The target is an acylphosphatase: MKSNEKTIMHATINVYGHVQGVSFRAYTRRKAQELDLKGYVKNLRDGTVLIEVEGPKDKIKQLYEWAKTSGSPASEVSGADISWSAQLKNYKIFQIELF

The starting binder is an antibody Fv: VH: QVQLVQSGAEVKKPGASVKVSCKASGYDFGSYDMSWVRQAPGQGLEWMGVILANGGTNYAQKLQGRVTMTTDTSTSTAYMELRSLRSDDTAVYYCARTEDDVLEVWGQGTTVTVSS VL: DIQMTQSPSSLSASVGDRVTITCRASEDIDILLSWYQQKPGKAPKLLIYAASRLQTGVPSRFSGSGSGTDFTLTISSLQPEDFATYYCQQYYGPTTFGQGTKLEIK

A model of the two together, with the target as the first chain:
């Protein structure tokens, strides 16, 4: 029986609130690296943070819960969304992207 | 065509406040952030803070409690107010149109002199 | 706070010289570093962002490199209009600037 935990998934996470200009991307990169996740984090013009991430579903959920409930020390997260996909982009590292 | 035009020089006494304006033109004002940076005479650049397009603000820790940044979208104007002025607040104050924490276009600067 | 240390504090060079200026971050800042040029009595001007991306309208003799903690601004053939003070900026955490590097005519 194959473990669901070995399946690599793609997820899109949107984070809302006071989340730009508070080092949110830096802390996201650190957390993603701790979880051995690949992808990127980016500020969007509408004031939100976008995370595109690939890895085991349970590790992505840990990143999502951290982003939703904690974020960076100076942030004030008002909410977050997550969307799943099996369509992989095959990221090799987790990086910060700019506009 | 992007242009930031700041208000004129100010002379203030210690304990007073100053409010510098920064009028923007040539772009969609509500789609960009505005940073404020100051430079004391003969010194380097010091980041003061940023007001985001959505109205959120982040201030430098040393200025927390003394600075307020606001915008008026109807006039495409950003404002920076610094209260409880001290002589070491003497500087040129710059606004800068900001995207993703990059200070892309700068105003001409406003000299503020604080002396008794 | 993330400290940015520029080297050298000042240098003298001649027109046509290749010049390098360095910036070191006190911790890994990825590529979140920009370079600014400031001439006396004028506002700073953005040259390079994201460590290596040239801003529109900036001459191609300017280039940037580096990631993590060590970054370099290079001017491949110095022109008379390049004599200025140069600042790096990190934006991985709350923005901080380097102390500046003054480039003078020899």
């Amino acid at each position: 029986m194959k473990s669901n935990e070995k399946t690599i998934m793609h997820a899109t996470i949107n984070v809302y609130g006071h989340v730009q200009g508070v080092s949110f991307r830096a802390y996201t990169r650190r957390k993603a690296q701790e979880l051995d996740l690949k992808g990127y984090v980016k500020n969007l013009r509408d004031g939100t943070v976008l995370i595109e991430v690939e890895g085991p579903k349970d590790k992505i959920k840990q990143l999502y819960e951290w982003a939703k409930t904690s974020g960076s020390p100076a942030s004030e997260v008002s909410g977050a969304d997550i969307s799943w996909s099996a369509q992989l982009k095959n990221y090799k590292i987790f990086q910060i992207e700019l506009f | 065509q992007v242009q930031l035009v700041q208000s004129g020089a100010e002379v203030k006494k210690p304990g007073a406040s100053v409010k510098v304006s920064c009028k923007a033109s040539g772009y969609d004002f509500g789609s960009y952030d505005m940073s404020w940076v100051r430079q004391a005479p003969g010194q380097g650049l010091e980041w003061m803070g940023v007001i985001l397009a959505n109205g959120g603000t982040n201030y430098a820790q040393k200025l927390q409690g003394r600075v307020t940044m606001t915008t008026d979208t109807s006039t495409s104007t950003a404002y920076m107010e610094l209260r409880s002025l001290r002589s070491d607040d003497t500087a040129v104050y710059y606004c800068a149109r900001t995207e993703d924490d990059v200070l892309e276009v700068w105003g001409q600067g406003t000299t503020v002199t604080v002396s008794s | 706070d993330i400290q940015m240390t520029q080297s050298p504090s000042s240098l003298s060079a001649s027109v046509g010289d290749r010049v390098t200026i360095t910036c070191r971050a006190s911790e890994d800042i990825d590529i979140l570093l920009s370079w600014y040029q400031q001439k006396p009595g004028k506002a700073p001007k953005l040259l390079i962002y994201a460590a290596s991306r040239l801003q529109t309208g900036v001459p191609s003799r300017f280039s940037g490199s580096g990631s993590g903690t060590d970054f370099t601004l290079t001017i491949s053939s110095l022109q008379p209009e390049d004599f200025a003070t140069y600042y790096c900026q990190q934006y991985y955490g709350p923005t901080t600037f380097g102390q500046g590097t003054k480039l003078e005519i020899k």

The site spans the target's loop residues from Gly17 to Ser23, helical Arg25, Ala26, Arg29 and Arg30, and a region including Asn43, Arg45, Ile96, Leu98 and Phe99. It offers positive charges, exposed backbone and hydrophobic surface. Numbering is sequential along each chain. All structures and outcomes here are computed predictions, untested by experiment.

## Trial 1: heavy-chain Asp100Trp

Heavy-chain Asp100, in CDR-H3, forms a salt bridge with target Arg25, hydrogen-bonds to Asn43 and the Phe99 backbone, and rests against Leu98 and Phe99. Replacement with tryptophan is flagged for a large predicted loss of affinity. No reliable binding arrangement emerges, probably because a bulky, neutral ring cannot sustain this polar network.

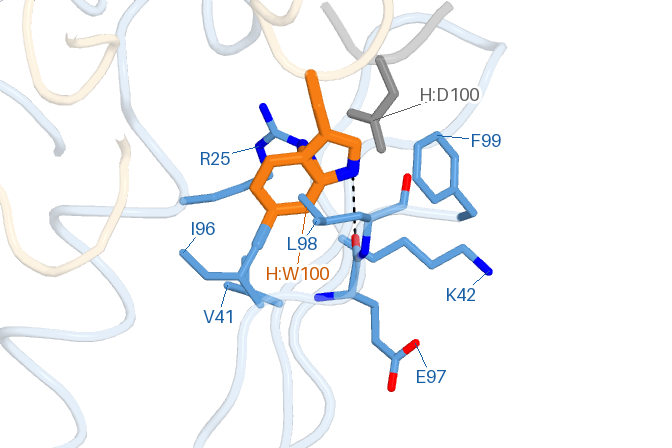
Heavy-chain Asp100Trp near target Arg25, Leu98 and Phe99, with the old side chain gray, the new one orange and target residues blue. Only one of the repeated predictions is pictured each time, with dashes for its possible hydrogen bonds; the text goes by what most predictions agree on, which may be fewer bonds.

## Trial 2: heavy-chain Asp100Leu

Leucine replaces the same Arg25-bound aspartate. This variant is predicted to engage the target far less strongly than the starting design, and its placement is uncertain. Leucine is closer to aspartate in shape, which suggests that the missing carboxylate matters beyond any crowding.

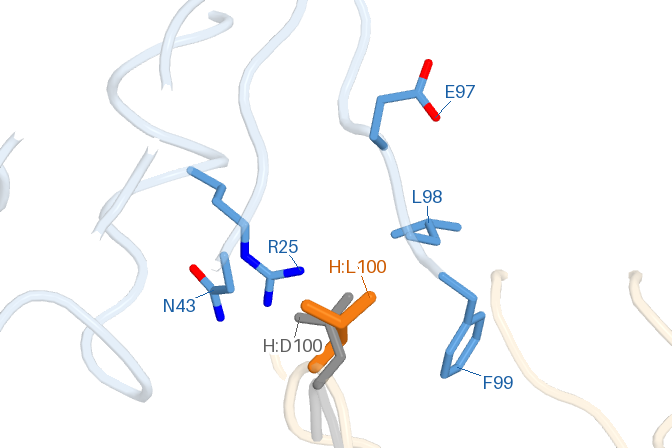
Heavy-chain Asp100Leu with target Arg25, Asn43 and Phe99.

## Trial 3: light-chain Asp30Arg

Light-chain Asp30, in CDR-L1, lies against target Arg29 and forms a salt bridge with it. With arginine here, the predicted result is worse. The complex is not dependably modelled, but a long positive side chain beside target Arg29 plausibly brings repulsion and crowding.

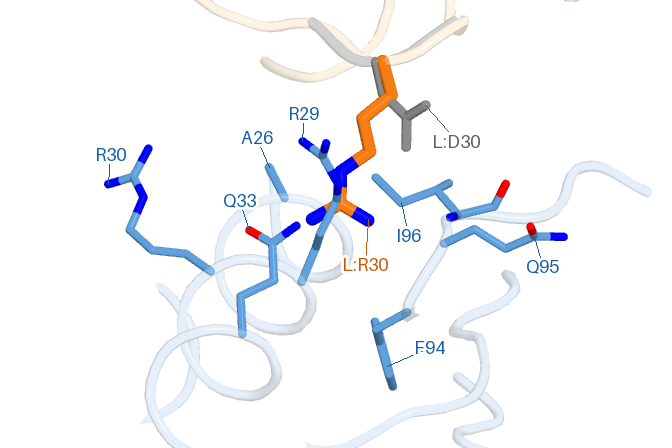
Light-chain Asp30Arg, laid onto the earlier design's pose, near target Arg29 and Arg30.

## Trial 4: heavy-chain Asn58Gly

Heavy-chain Asn58, in CDR-H2, hydrogen-bonds to the backbone of target Gly21. The glycine variant is expected to be a much poorer binder and has no well-defined placement. Removing the amide probably releases an anchor on the target loop, and glycine may also loosen CDR-H2.

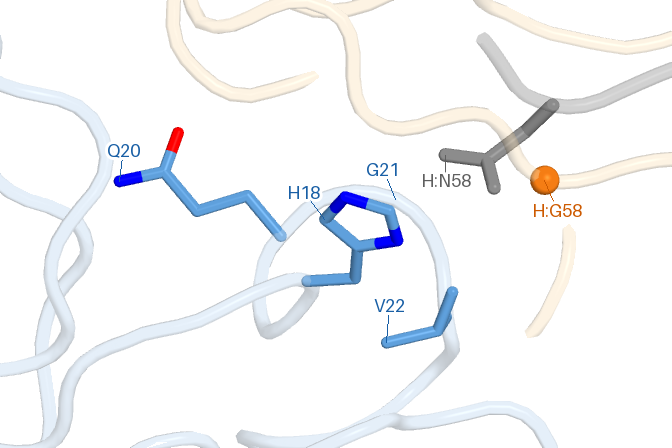
Heavy-chain Asn58Gly with target His18, Gln20 and Gly21.

## Trial 5: light-chain Pro94Gly

Light-chain Pro94, in CDR-L3, only grazes target Ser23. Replacing it with glycine produces looser predicted binding, with no trustworthy arrangement. So marginal a contact does not explain the loss, although the proline may help this design hold its loop shape.

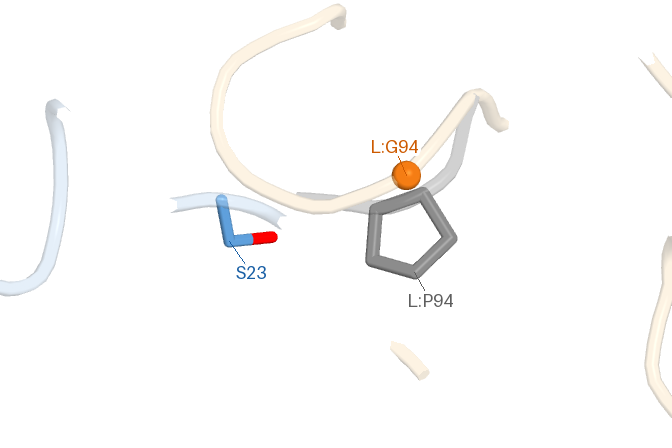
Light-chain Pro94Gly, laid onto the earlier design's pose, beside target Ser23.

## Trial 6: heavy-chain Asp100Gly

Glycine removes the heavy-chain side chain that links target Arg25, Asn43 and Phe99. The prediction flags a large affinity loss, and the docking is unresolved. Large, medium and absent side chains all fare alike, pointing to a need for aspartate's charge and hydrogen bonding.

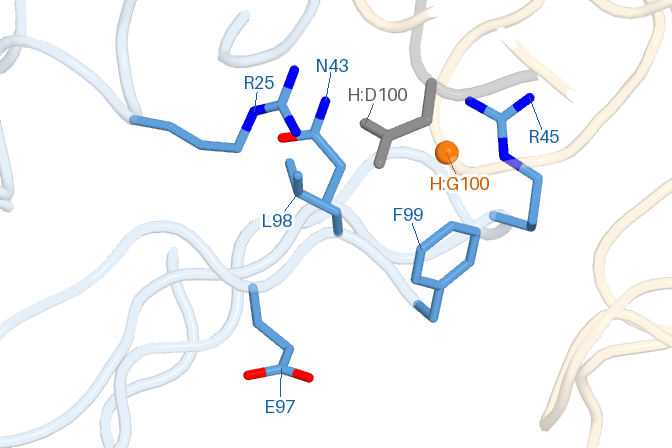
Heavy-chain Asp100Gly with target Arg25, Asn43 and Phe99.

## Trial 7: heavy-chain Glu99Tyr

Heavy-chain Glu99, in CDR-H3, forms a salt bridge with target Arg45 and leans against Phe99. The tyrosine variant is modelled as engaging less strongly, and no clear complex emerges. A rigid ring may fit poorly where a flexible chain lay; the lost charge need not be the cause.

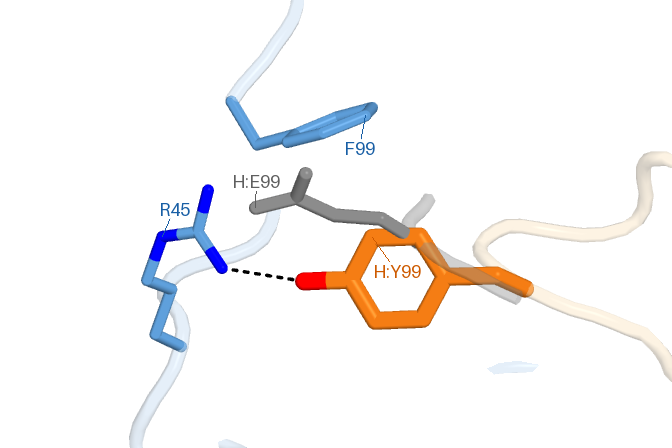
Heavy-chain Glu99Tyr with target Arg45 and Phe99.

## Trial 8: heavy-chain Gly56Tyr

Heavy-chain Gly56, in CDR-H2, has no steady contact with the target. With tyrosine, the predicted result is far better, and this becomes the best design so far. The ring lies against target Gly17 and His18, and heavy-chain Asn58 now nestles against target Gly21. Covering unused surface apparently outweighs the loss of a salt bridge between light-chain Glu27 and target Arg30.

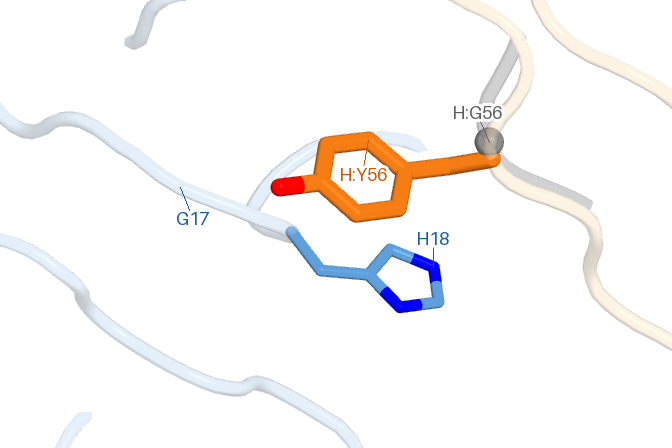
Heavy-chain Gly56Tyr with target Gly17 and His18.

## Trial 9: heavy-chain Leu52Asn and light-chain Tyr92His

Heavy-chain Leu52, in CDR-H2, rests on target Gln20. Light-chain Tyr92, in CDR-L3, covers target Ala26 and Ile96 and hydrogen-bonds to Arg29. Replacing them with asparagine and histidine is expected to give a much poorer binder than the best design so far. No reliable placement remains. Both replacements reduce nonpolar surface, a plausible cause, but their effects cannot be separated.

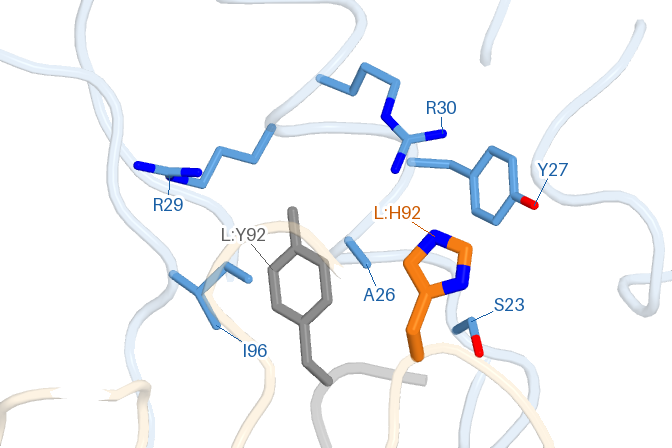
Light-chain Tyr92His with target Ala26, Arg29 and Ile96.

## Trial 10: heavy-chain Glu99Arg and Val102Ile

Heavy-chain Glu99 pairs with target Arg45 and touches Phe99, while Val102, also in CDR-H3, makes no lasting contact. Arginine and isoleucine together produce tighter predicted binding, and both are carried forward.

Heavy-chain Ile102 reaches target Phe99, and heavy-chain Arg99 keeps its contact there despite placing a like charge near target Arg45. Light-chain Glu27 regains target Arg30, while light-chain Tyr91 loses contact with target Leu98. Fuller burial of the phenylalanine may offset the repulsion, but neither replacement can be credited alone.

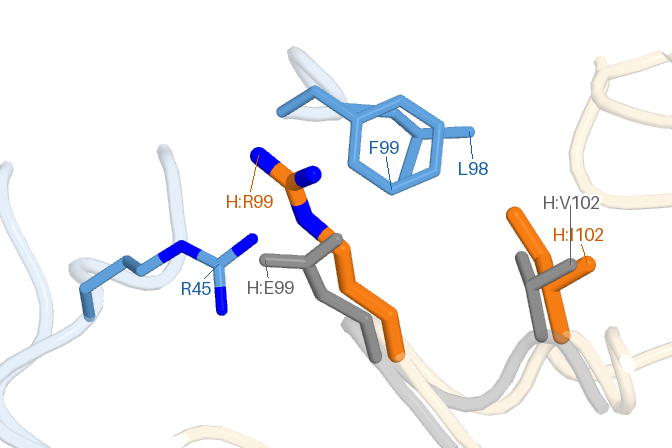
Heavy-chain Glu99Arg and Val102Ile with target Arg45, Leu98 and Phe99.

## Trial 11: light-chain Pro94Gly

Light-chain Pro94, still just brushing target Ser23, is replaced with glycine in the updated design. The prediction indicates little change in affinity, so proline stays. The glycine backbone hydrogen-bonds to target Ser23. The contrast with trial 5 suggests that contacts gained elsewhere now make a flexible loop tolerable.

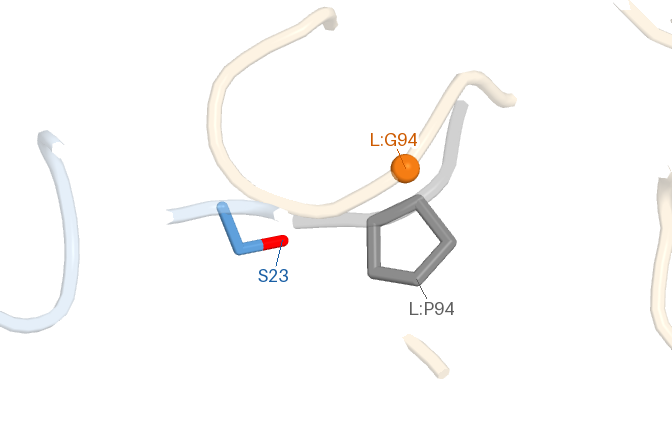
Light-chain Pro94Gly beside target Ser23.

## Trial 12: heavy-chain Tyr56Ile and light-chain Asp30Ser

Heavy-chain Tyr56 covers target Gly17 and His18, and light-chain Asp30 pairs with target Arg29. The variant with isoleucine and serine is predicted to engage less strongly than the best design so far. Isoleucine retains only target His18, serine touches target Arg29 without a salt bridge, and heavy-chain Asn58 loses a hydrogen bond to the target's Gln20 backbone. Either replacement could be responsible.

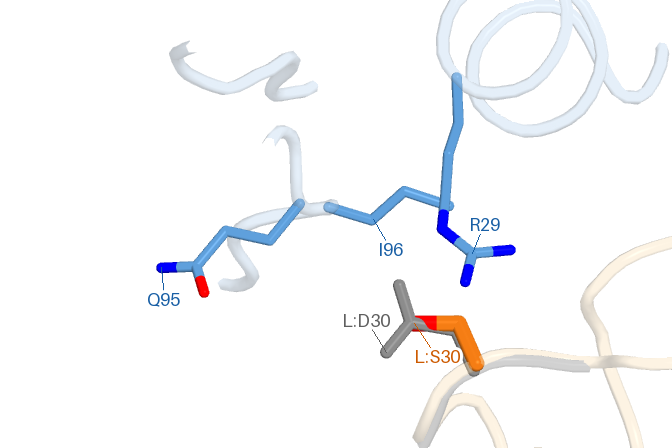
Light-chain Asp30Ser with target Arg29, Gln95 and Ile96.

## Trial 13: heavy-chain Tyr56Leu

Leucine alone replaces the heavy-chain ring lying over target Gly17 and His18. The predicted result is worse. Like isoleucine, leucine reaches His18 but leaves Gly17, suggesting that a branched chain cannot cover this surface as a flat ring does.

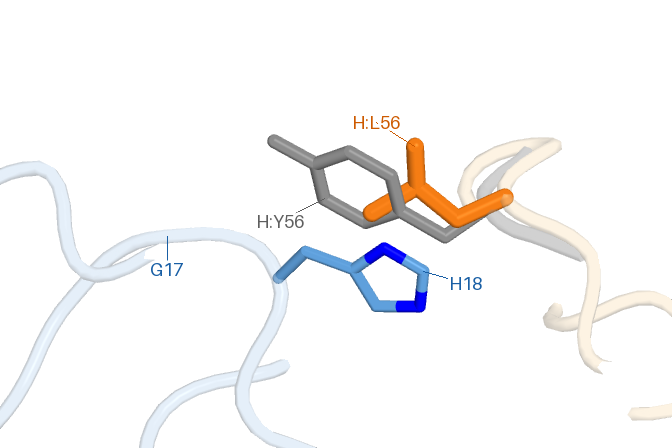
Heavy-chain Tyr56Leu with target Gly17 and His18.

## Trial 14: heavy-chain Ser31Arg

Heavy-chain Ser31, in CDR-H1, hydrogen-bonds through its backbone to target Arg45. The arginine variant is expected to bind on par with the best design so far and is not kept. The backbone bond persists, which probably explains why the side chain matters little.

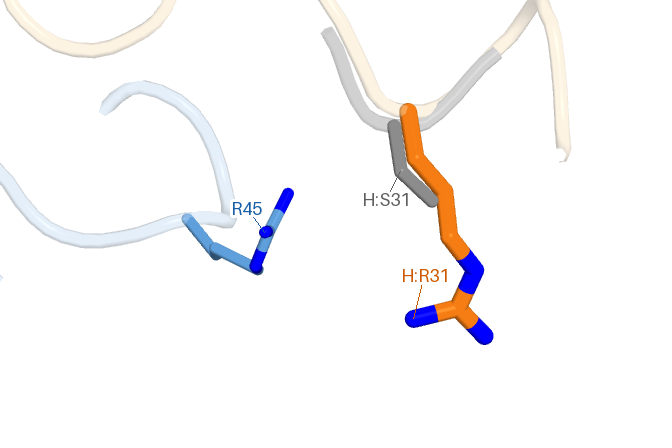
Heavy-chain Ser31Arg beside target Arg45.

## Trial 15: light-chain Leu32Glu

Light-chain Leu32, in CDR-L1, sits against target Ile96. Glutamate here produces much looser predicted binding. It still touches Ile96 and forms a salt bridge with target Arg25, but heavy-chain Asp100 loses its own bridge to that arginine. Heavy-chain Asn58 also loses its Gln20 backbone bond and close fit against Gly21 on the target. The new acid appears to compete with an established anchor while bringing charge onto a hydrophobic patch.

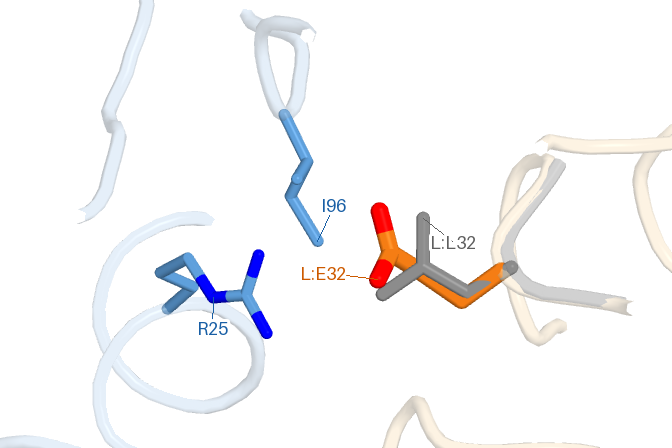
Light-chain Leu32Glu with target Arg25 and Ile96.

## Trial 16: light-chain Arg53Lys

Light-chain Arg53, in CDR-L2, only skims target Leu98. Lysine is predicted to leave affinity about the same, and arginine stays. The lysine makes no steady contact, suggesting that this peripheral position contributes little.

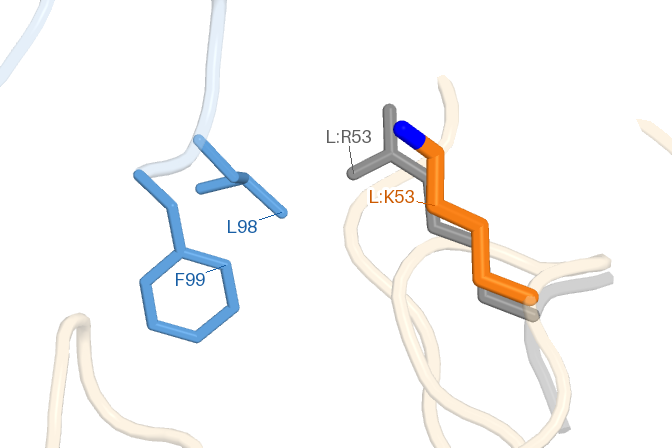
Light-chain Arg53Lys near target Leu98 and Phe99.

## Trial 17: light-chain Asp30Ala

Alanine replaces light-chain Asp30, which lies against target Arg29 in a salt bridge. The variant is predicted to engage more strongly and becomes the best design so far. Alanine scarcely reaches Arg29, so the contacts do not explain the gain. With light-chain Asp28 also pairing with that arginine, a neighboring acid may cost more in desolvation than it returns.

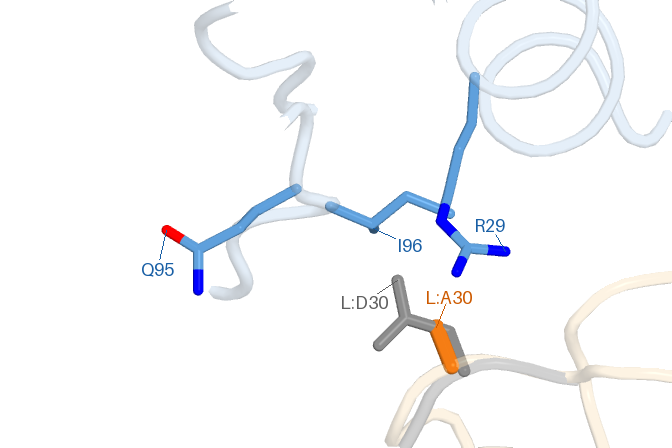
Light-chain Asp30Ala with target Arg29, Gln95 and Ile96.

## Trial 18: heavy-chain Tyr56Phe

Phenylalanine removes the hydroxyl from heavy-chain Tyr56, whose ring covers target Gly17 and His18. The prediction shows no appreciable difference, and tyrosine stays. Both contacts survive, implying that the ring supplies the benefit.

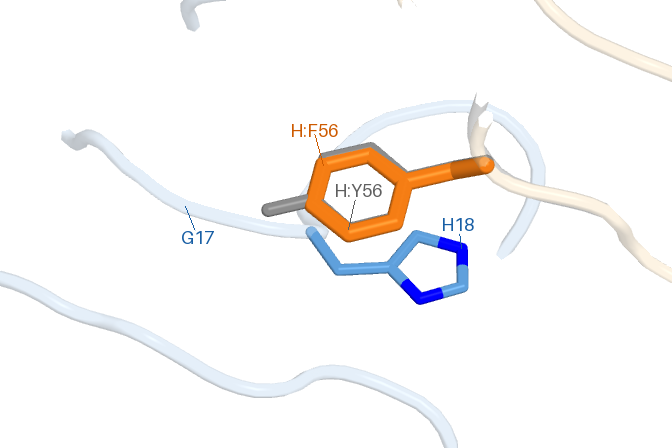
Heavy-chain Tyr56Phe with target Gly17 and His18.

## What the target wants

The best design overall, predicted to bind far better than the start, carries heavy-chain Gly56Tyr, Glu99Arg and Val102Ile with light-chain Asp30Ala: VH: QVQLVQSGAEVKKPGASVKVSCKASGYDFGSYDMSWVRQAPGQGLEWMGVILANGYTNYAQKLQGRVTMTTDTSTSTAYMELRSLRSDDTAVYYCARTRDDILEVWGQGTTVTVSS VL: DIQMTQSPSSLSASVGDRVTITCRASEDIAILLSWYQQKPGKAPKLLIYAASRLQTGVPSRFSGSGSGTDFTLTISSLQPEDFATYYCQQYYGPTTFGQGTKLEIK

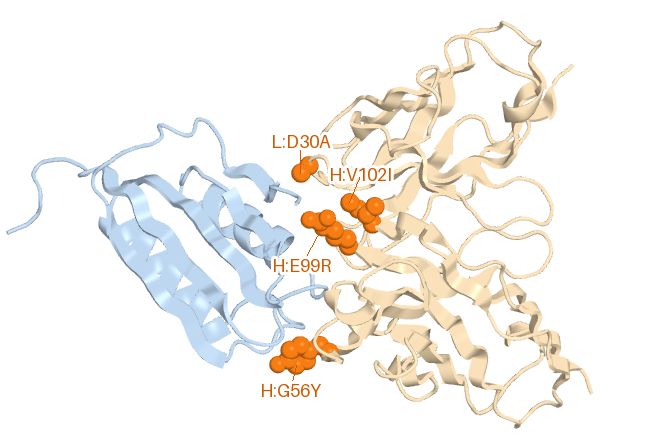
The final complex, with the target pale blue, the binder pale orange and side chains that differ from the start as orange spheres.

The predictions favor aspartate at heavy-chain 100, holding target Arg25, Asn43 and the Phe99 backbone, with heavy-chain Asp101 also bridging to Arg25. Along the target's Gly17 to Gly21 loop, they favor an aromatic ring at heavy-chain 56 and a hydrogen-bonding asparagine at heavy-chain 58. Around target Phe99, heavy-chain Arg99 and Ile102 are favored as a pair.

Light-chain Leu32 suits the hydrophobic surface of target Ile96 and Leu98. Heavy-chain Leu52 and light-chain Tyr92 appear worth retaining, though they were only replaced together. Light-chain Glu27 and Asp28 meet target Arg30 and Arg29, while light-chain 30 does best with a small, neutral alanine.

The predictions disfavor removing the acid at heavy-chain 100, branched aliphatic residues at heavy-chain 56, tyrosine at heavy-chain 99, arginine at light-chain 30 and a competing acid at light-chain 32. Although this site is rich in arginine, an extra salt bridge is no guarantee of tighter predicted binding.